Mutations at the interface of an antibody Fv with a GrpB family protein

The target was a GrpB family protein: MRPIRLVDYDPAWPALFQSRSAAIATLLGHPADIHHIGSTSVPGLCAKPKLDIDAVLSSNEARINATEHLKKDGYVFHGDPYGADRWAFTKDEAPYGTRLYLCLSDNPAHRDRVLFRDYLCAHPEMAENYATLKRRLAEEANGDWDHYTGGKSDFVADILRRAFAALT

The starting Fv, with heavy (HC) and light (LC) chains each numbered sequentially, was: VH: EVQLVQSGAEVKKPGESLKISCKGSGYKFTDLHIGWVRQMPGKGLEWMGIIDLYYSLIRYSPSFQGQVTISADKSITTAYLQWSSLKASDTAMYYCARVNYFLSSGAADLWGQGTLVTVSS VL: DIVMTQTPLSSPVTLGQPASISCRSSQSLKNVDDIDALSWLQQRPGQPPRLLIYEASNRYSGVPDRFSGSGAGTDFTLKISRVEAEDVGVYYCMQGARGPHTFGGGTKVEIK

Predicted complex (target, then binder):
Amino acid sequence: MRPIRLVDYDPAWPALFQSRSAAIATLLGHPADIHHIGSTSVPGLCAKPKLDIDAVLSSNEARINATEHLKKDGYVFHGDPYGADRWAFTKDEAPYGTRLYLCLSDNPAHRDRVLFRDYLCAHPEMAENYATLKRRLAEEANGDWDHYTGGKSDFVADILRRAFAALT
Amino acid sequence: EVQLVQSGAEVKKPGESLKISCKGSGYKFTDLHIGWVRQMPGKGLEWMGIIDLYYSLIRYSPSFQGQVTISADKSITTAYLQWSSLKASDTAMYYCARVNYFLSSGAADLWGQGTLVTVSS
Amino acid sequence: DIVMTQTPLSSPVTLGQPASISCRSSQSLKNVDDIDALSWLQQRPGQPPRLLIYEASNRYSGVPDRFSGSGAGTDFTLKISRVEAEDVGVYYCMQGARGPHTFGGGTKVEIK
């Protein structure tokens, strides 16, 4: 079993995001809404030591053009690895690497990542529950992929249901 | 009993439509993706396309774009592969496979038994 | 599309002897998590494929320890330490790093 490496929340992550967001905004060559997402965007939450960033562009033409700009600045392009219309890039950087996703307005995977982040930021007890679940499931996952996947996805689905209900 | 069970073999004529199925059981169907794979007689494996069951997003391999339709019915945990007009060259074995990006980095960790489609005049 | 090239096309082996299968990709298979998204499948005669190895070197549940995978980046190897009669079939590498996913051309392992 491959160990999952989690680090404690680093209070420097928000400032690192701001710095990288500014650099990305310049590189894209088009206006974009840039979001800190994933576990590093939730204060107090343990995370894999990589910054996850979504950049929302206004058109597919802008996204394709921005892809070429990012590649010239050392981003490795991974295509749309999950078939979710979120085009993935990575860049190795100190002290933490960047995972950047380009997407268009109304992307449901982007929407859900923002809702998940916002809910956990507003409910620190649920963020702690998620951290505990991740650590426990990582230890239990040896050979039982359906158990690990189901347990984590049930929690995520519950959070999204709660977040959606709060909007209505 | 985690499994994918496909619909039975089909014998068709050119120009007919066909919809074959792949039913998942024993796991949360919408957590993972379903891909469709063609194997022509005596040939290797080819990805045709993949469906994200949570977001209902579909991605086709370029040579299959516009040639088939992938869909799903989440309420009965079933994915589908569909032709509007079959050709003799569609004669092949068709597999569905579960794709797990979370634990195996996109490996196809569960396979259906296959559906043989024979198209002849 | 990432092109996956397997060698050899056919690997006749004597029972109890090792077999080694190579897979090369046209691009790095490192994914967004820095993991090599390369898997190995076995297709026995008349059967659907089954997963043997994921993430280049991890054996899937229930796979005998005579199967091992190695490699990184663009070069990967599947080894069978002692070929048994049940190992006859076609072996495929597959990449899950980028859409569309692609397979190698297959390697037929047979007993000579």
């Amino acid at each position: 079993m491959r160990p999952i490496r989690l680090v404690d929340y680093d209070p420097a992550w928000p400032a690192l995001f701001q710095s990288r967001s500014a650099a990305i905004a310049t590189l894209l060559g088009h206006p974009a809404d840039i979001h800190h997402i994933g576990s590093t965007s939730v204060p107090g939450l343990c995370a894999k030591p990589k910054l996850d960033i979504d950049a929302v562009l206004s058109s597919n033409e802008a996204r394709i053009n921005a892809t070429e700009h990012l590649k010239k600045d050392g981003y490795v392009f991974h295509g749309d690895p999950y078939g979710a219309d979120r085009w993935a890039f990575t860049k190795d950087e100190a002290p933490y690497g960047t995972r950047l996703y380009l997407c268009l307005s109304d992307n449901p995977a982007h929407r859900d990542r923002v809702l998940f982040r916002d809910y956990l930021c507003a409910h620190p007890e649920m963020a702690e529950n998620y951290a505990t679940l991740k650590r426990r499931l990582a230890e239990e996952a040896n050979g039982d992929w359906d158990h690990y996947t189901g347990g984590k996805s049930d929690f995520v689905a519950d959070i999204l249901r709660r977040a959606f209900a709060a909007l209505t | 009993e985690v499994q994918l069970v496909q619909s039975g073999a089909e014998v068709k004529k050119p120009g007919e439509s066909l919809k074959i199925s792949c039913k998942g059981s024993g796991y949360k169907f919408t957590d993972l993706h379903i891909g469709w794979v063609r194997q022509m007689p005596g040939k290797g494996l080819e990805w045709m396309g993949i469906i994200d069951l949570y977001y209902s997003l579909i991605r086709y391999s370029p040579s299959f774009q516009g040639q088939v339709t992938i869909s799903a019915d989440k309420s009965i945990t079933t994915a589908y592969l569909q032709w509007s007009s079959l050709k003799a060259s569609d004669t092949a074995m068709y597999y569905c496979a579960r794709v797990n990006y979370f634990l195996s980095s996109g490996a196809a960790d569960l396979w259906g038994q296959g559906t043989l489609v024979t198209v002849s005049s | 599309d990432i092109v996956m090239t397997q060698t050899p096309l056919s690997s006749p082996v004597t029972l109890g002897q090792p077999a080694s299968i190579s897979c090369r990709s046209s691009q790095s298979l490192k994914n967004v998590d820095d993991i090599d998204a390369l898997s190995w499948l076995q297709q026995r005669p008349g059967q659907p494929p089954r997963l043997l190895i994921y993430e280049a070197s991890n054996r899937y549940s229930g796979v005998p320890d005579r199967f091992s995978g190695s490699g990184a980046g663009t070069d990967f190897t599947l080894k069978i330490s002692r070929v048994e009669a049940e190992d006859v079939g076609v072996y495929y590498c597959m990449q899950g790093a980028r859409g569309p996913h692609t397979f190698g051309g297959g390697t037929k392992v047979e007993i000579k």

All structures and changes in binding were computational predictions, not measurements.

The first variant combined HC p.Arg98Tyr with LC p.Asp33Tyr, and the modelled interface deteriorated sharply relative to the starting design, its parent. HC Arg98 in CDR-H3 had formed a salt bridge with target Asp146, and LC Asp33 in CDR-L1 had paired with target Lys48 and Arg99. Tyrosine could supply neither charge, but the variant could not be placed reliably on the target, and the effects of the mutations were not separable.

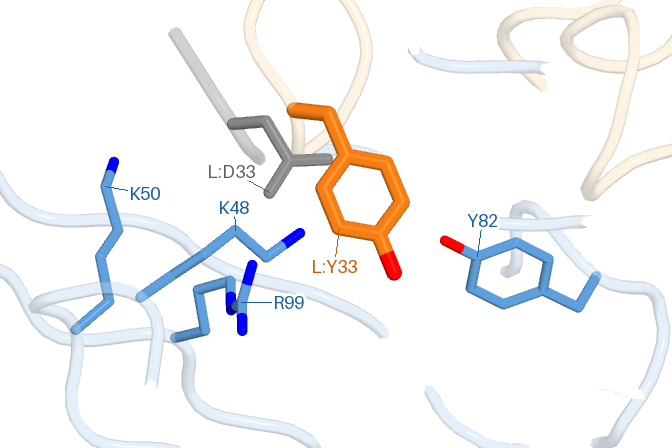
LC p.Asp33Tyr is shown near target Lys48, Lys50 and Arg99, with the old side chain gray, the new one orange and target residues blue. The close-ups each come from a single predicted structure, whose polar contacts are dashed; the description keeps to bonds found in a majority of the models.

LC p.Asp34Arg also caused a large deterioration. This CDR-L1 aspartate had paired with target Lys50, despite lying near the like charge of target Asp92. Arginine may have repelled the lysine, although no dependable binding geometry emerged to confirm this.

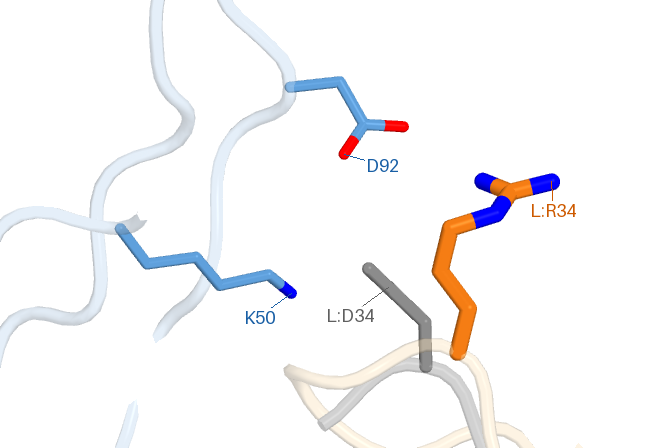
LC p.Asp34Arg is shown near target Lys50 and Asp92, with the variant laid onto the parent's pose.

With LC p.Asn31Pro, the modelled interface was again far worse. The asparagine had only grazed target His78, so lost contact explained little. Proline may have distorted CDR-L1, but the variant's position on the target was uncertain.

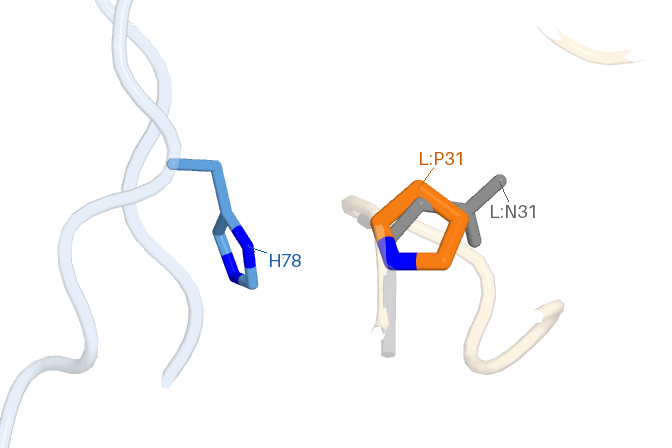
LC p.Asn31Pro is shown beside target His78.

HC p.Leu32Ile left the modelled interface about as good as the parent's. Leucine in CDR-H1 had rested against target Thr149, whereas isoleucine made no consistent contact. HC Lys28 also lost its salt bridge to target Asp154, and HC Asp31 released target Thr149 and Ser153, suggesting that this edge of the site contributed little.

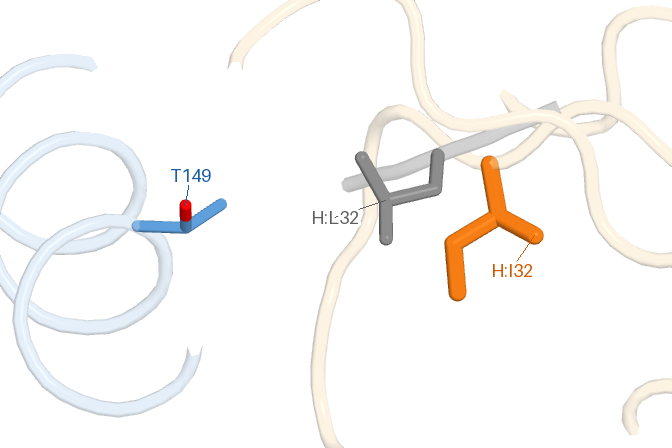
HC p.Leu32Ile is shown beside target Thr149.

When HC p.Arg98Tyr was paired with LC p.Asn31Ser, the modelled interface deteriorated. The tyrosine offered nothing stable in place of the salt bridge to target Asp146, while the serine, like asparagine, only brushed target His78. HC Asp109 and LC Leu51 withdrew from target Trp145, and HC Leu103 replaced HC Asp31 against target Thr149. The missing charge pair was a plausible cause, but a disturbance of CDR-L1 could not be excluded.

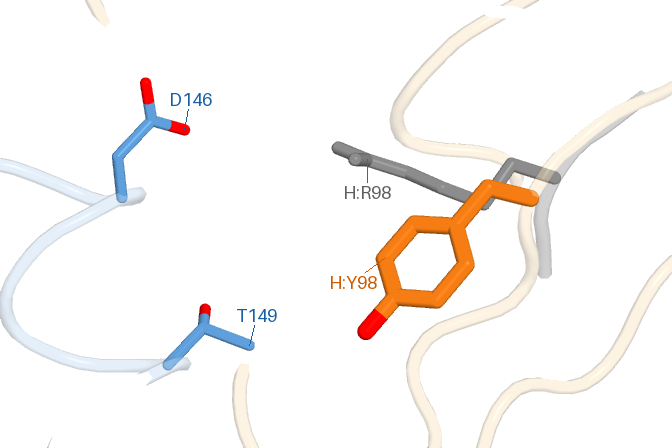
HC p.Arg98Tyr is shown near target Asp146 and Thr149.

HC p.Tyr101Leu made no appreciable difference. The CDR-H3 tyrosine had lain against target Pro81 and Tyr82 and hydrogen-bonded to the Pro81 backbone. Leucine kept only the Tyr82 contact, where HC Phe102 joined it, while HC Asp109 and LC Leu51 left target Trp145. An aliphatic side chain thus appeared adequate here.

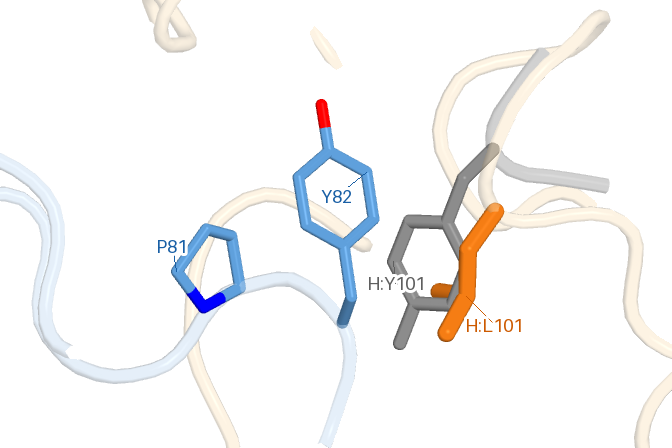
HC p.Tyr101Leu is shown with target Pro81 and Tyr82.

The modelled interface held steady with LC p.Tyr60Thr. The CDR-L2 tyrosine had leaned on target Trp145, and the shorter threonine had no lasting partner. Other residues around that tryptophan, including HC Leu103 and LC Tyr54, probably made the ring dispensable.

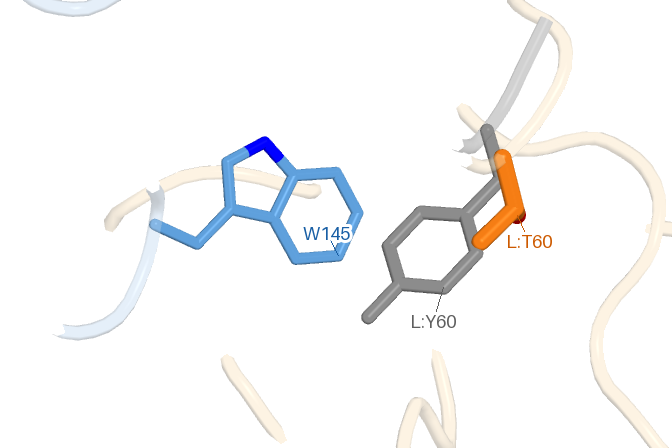
LC p.Tyr60Thr is shown beside target Trp145.

LC p.Arg98Leu was likewise neutral. The CDR-L3 arginine had hydrogen-bonded to the backbone of target Phe77 and lain along His78, whereas leucine only skimmed target His78 and Gly79. Neither the charge nor the hydrogen bond seemed to offer much net benefit.

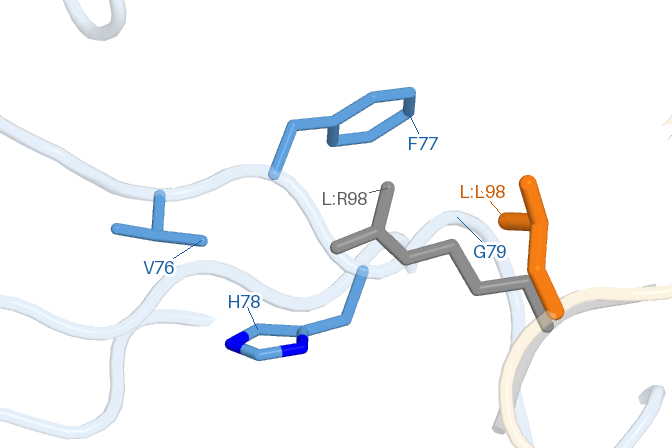
LC p.Arg98Leu is shown near target Phe77, His78 and Gly79.

Combining HC p.Tyr55Gly with HC p.Tyr101Phe made the modelled interface deteriorate severely. HC Tyr55 in CDR-H2 had covered the helical target residues Pro108, Ala109 and Asp112 and hydrogen-bonded to Asp112, and glycine preserved none of this. HC Phe101 scarcely reached target Pro81, HC His33 lost its hydrogen bond to the target Tyr82 backbone, and HC Asp31 left target Thr149. Because leucine had been tolerated at HC position 101, the glycine was the likelier cause, although neither mutation was tested alone.

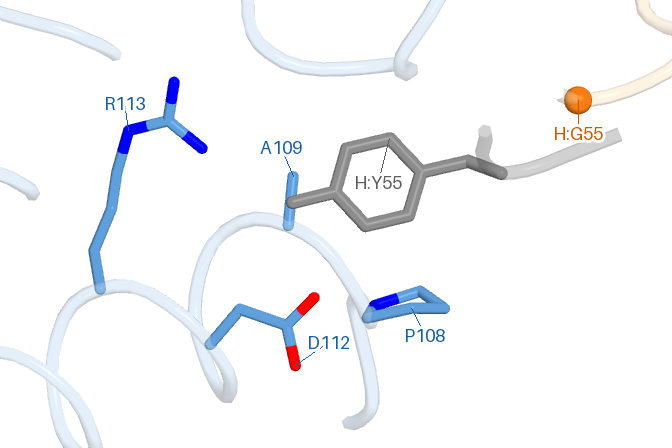
HC p.Tyr55Gly is shown with target Pro108, Ala109, Asp112 and Arg113.

LC p.Tyr60Arg with LC p.Ser61Arg had essentially no effect. LC Arg60 took over the tyrosine's contact with target Trp145, as a flat guanidinium group can against an aromatic ring. LC Arg61 kept the serine's glancing contact with target Gly143 and approached Asp144 without forming a salt bridge.

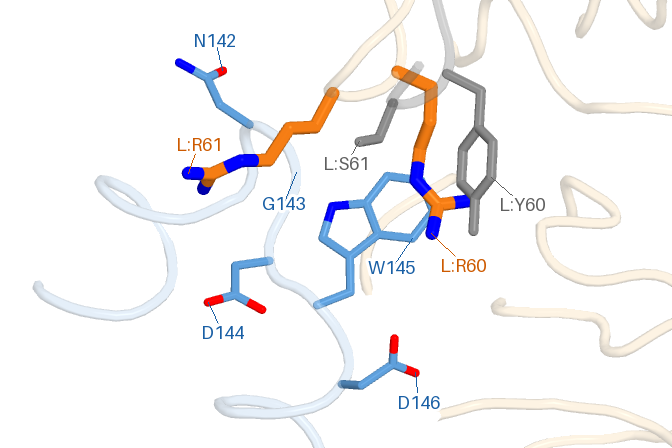
LC p.Tyr60Arg and LC p.Ser61Arg are shown near target Gly143, Asp144 and Trp145.

A variant carrying HC p.Ser104Gly and LC p.Asn58Leu roughly matched the parent. Glycine gave up the serine's contact with target Trp145, while leucine settled against target Arg2, which the asparagine had hardly reached. HC Phe102 replaced HC Asp31 at target Thr149, HC Leu103 left target Tyr148, and LC Leu51 left target Trp145. Gains and losses may have offset each other.

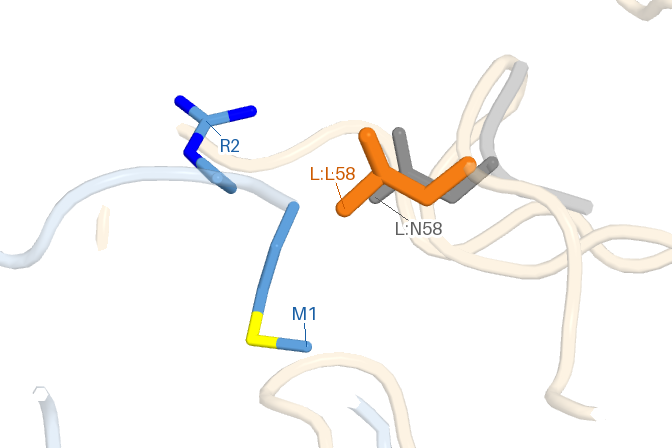
LC p.Asn58Leu is shown with target Met1 and Arg2.

The modelled interface neither improved nor deteriorated with HC p.Leu32Ser and LC p.Ser61Leu. HC Ser32 lost the leucine's contact with target Thr149, as isoleucine had, again without evident cost. LC Leu61 stayed at the fringe of target Gly143, where its added hydrophobic surface found little to cover.

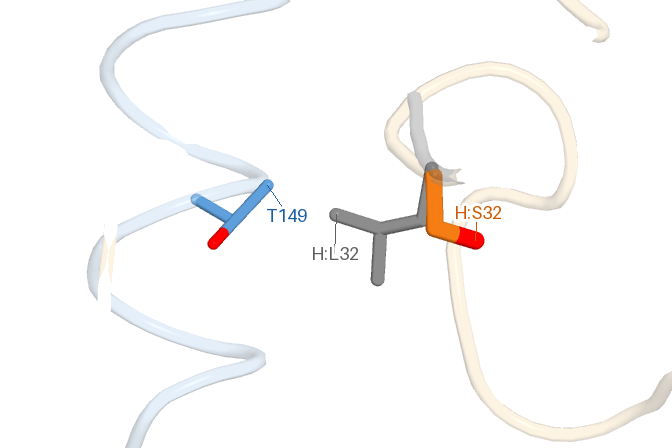
HC p.Leu32Ser is shown beside target Thr149.

LC p.Asn31Val produced a steep deterioration. The complex could not be modelled with confidence, and the asparagine's faint contact with target His78 did not account for the result. Taken with the proline and serine variants, it suggested that the asparagine helped to shape CDR-L1.

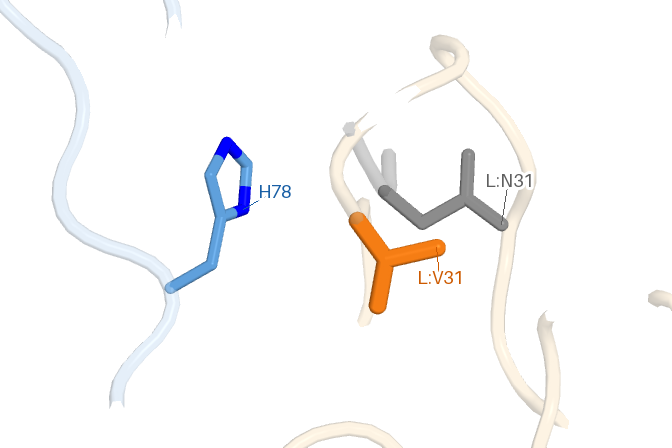
LC p.Asn31Val is shown beside target His78.

With LC p.Asn58Tyr and LC p.Arg98Met, the modelled interface improved, and this variant became the parent. Where asparagine had only approached target Arg2, the broad tyrosine ring lay against both Met1 and Arg2. Methionine gave up the arginine's hydrogen bond to target Phe77 but stayed against His78, perhaps because its unbranched chain fitted better than leucine had. The LC Lys30 backbone gained a hydrogen bond to target His78, while LC Leu51 left target Trp145. The gain could not be assigned to either mutation alone.

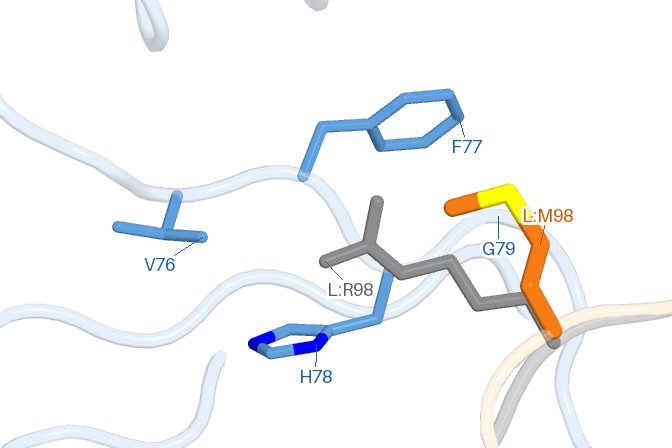
LC p.Arg98Met is shown near target Phe77, His78 and Gly79.

HC p.Asp52Asn improved the modelled interface further and was carried into the parent. The CDR-H2 aspartate had made only marginal contact with target Tyr82 and Ala84. Asparagine hydrogen-bonded to the backbone of target Tyr82 and Gly83 and sat against Gly83, while HC Leu57 gained contact with target Asp85. The amide probably suited this loop because it could donate hydrogen bonds and brought no negative charge near target Asp80 and Asp85.

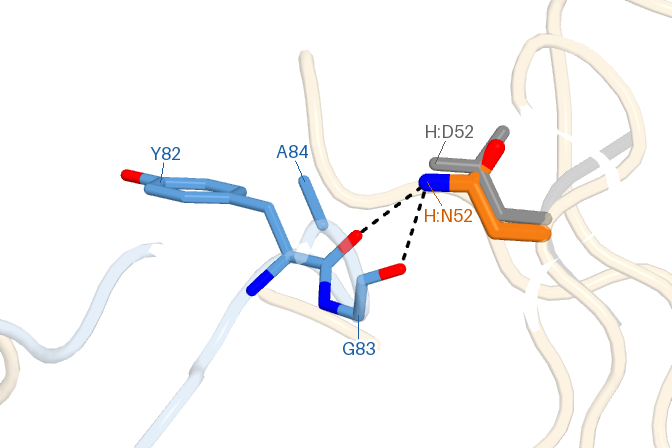
HC p.Asp52Asn is shown with target Tyr82, Gly83 and Ala84.

HC p.Tyr101Val brought another improvement and was also retained. In this parent the tyrosine no longer bonded to target Pro81 and simply rested on target Tyr82. Valine kept that contact, and LC Glu55 drew closer against target Arg2. A compact side chain may have fitted more easily, but the contacts did not clearly explain the gain.

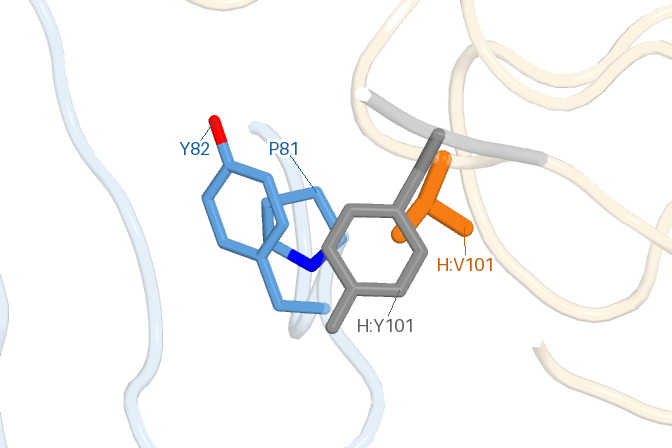
HC p.Tyr101Val is shown with target Pro81 and Tyr82.

After LC p.Tyr58Met, the modelled interface was effectively unchanged, and the parent was kept. Methionine stayed against target Arg2 but lost Met1, while LC Glu55 exchanged its close packing with target Arg2 for a backbone hydrogen bond. Reaching target Met1 therefore appeared optional.

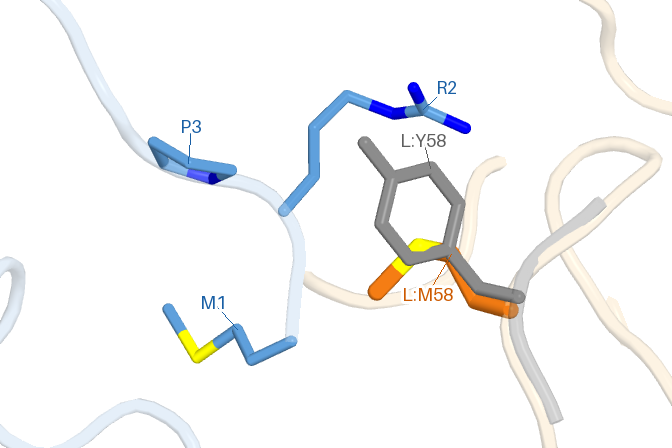
LC p.Tyr58Met is shown near target Met1, Arg2 and Pro3.

The best design carried HC p.Asp52Asn, HC p.Tyr101Val, LC p.Asn58Tyr and LC p.Arg98Met. Its interface was modelled with confidence and was greatly improved over that of the starting design. Its sequence was: VH: EVQLVQSGAEVKKPGESLKISCKGSGYKFTDLHIGWVRQMPGKGLEWMGIINLYYSLIRYSPSFQGQVTISADKSITTAYLQWSSLKASDTAMYYCARVNVFLSSGAADLWGQGTLVTVSS VL: DIVMTQTPLSSPVTLGQPASISCRSSQSLKNVDDIDALSWLQQRPGQPPRLLIYEASYRYSGVPDRFSGSGAGTDFTLKISRVEAEDVGVYYCMQGAMGPHTFGGGTKVEIK

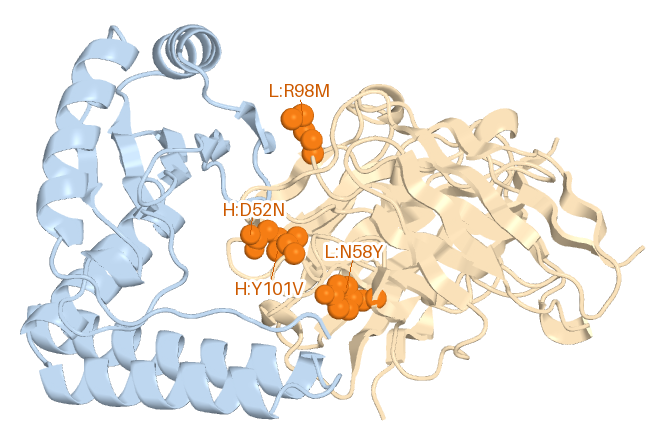
The whole final complex is shown with the target pale blue, the binder pale orange and the side chains that differ from the start as orange spheres.

Overall, the predictions favored a binder that met the target loop around Tyr82 with a neutral amide at HC position 52 and a compact hydrophobic residue at HC position 101, while HC Tyr55 covered the helix at target Pro108, Ala109 and Asp112. They also favored complementary charges, with HC Arg98 facing target Asp146 and LC Asp33 facing target Lys48 and Arg99, although both were mutated only in combinations. Tyrosine or methionine at LC position 58 suited target Arg2 when accompanied by LC Met98 against target His78. HC position 32 and LC positions 60 and 61 tolerated the substitutions tried but offered no predicted gain. The changes to avoid were replacing LC Asn31, placing arginine at LC position 34 near target Lys50 and, on the evidence of paired mutations, removing the ring of HC Tyr55 or the charges of HC Arg98 and LC Asp33.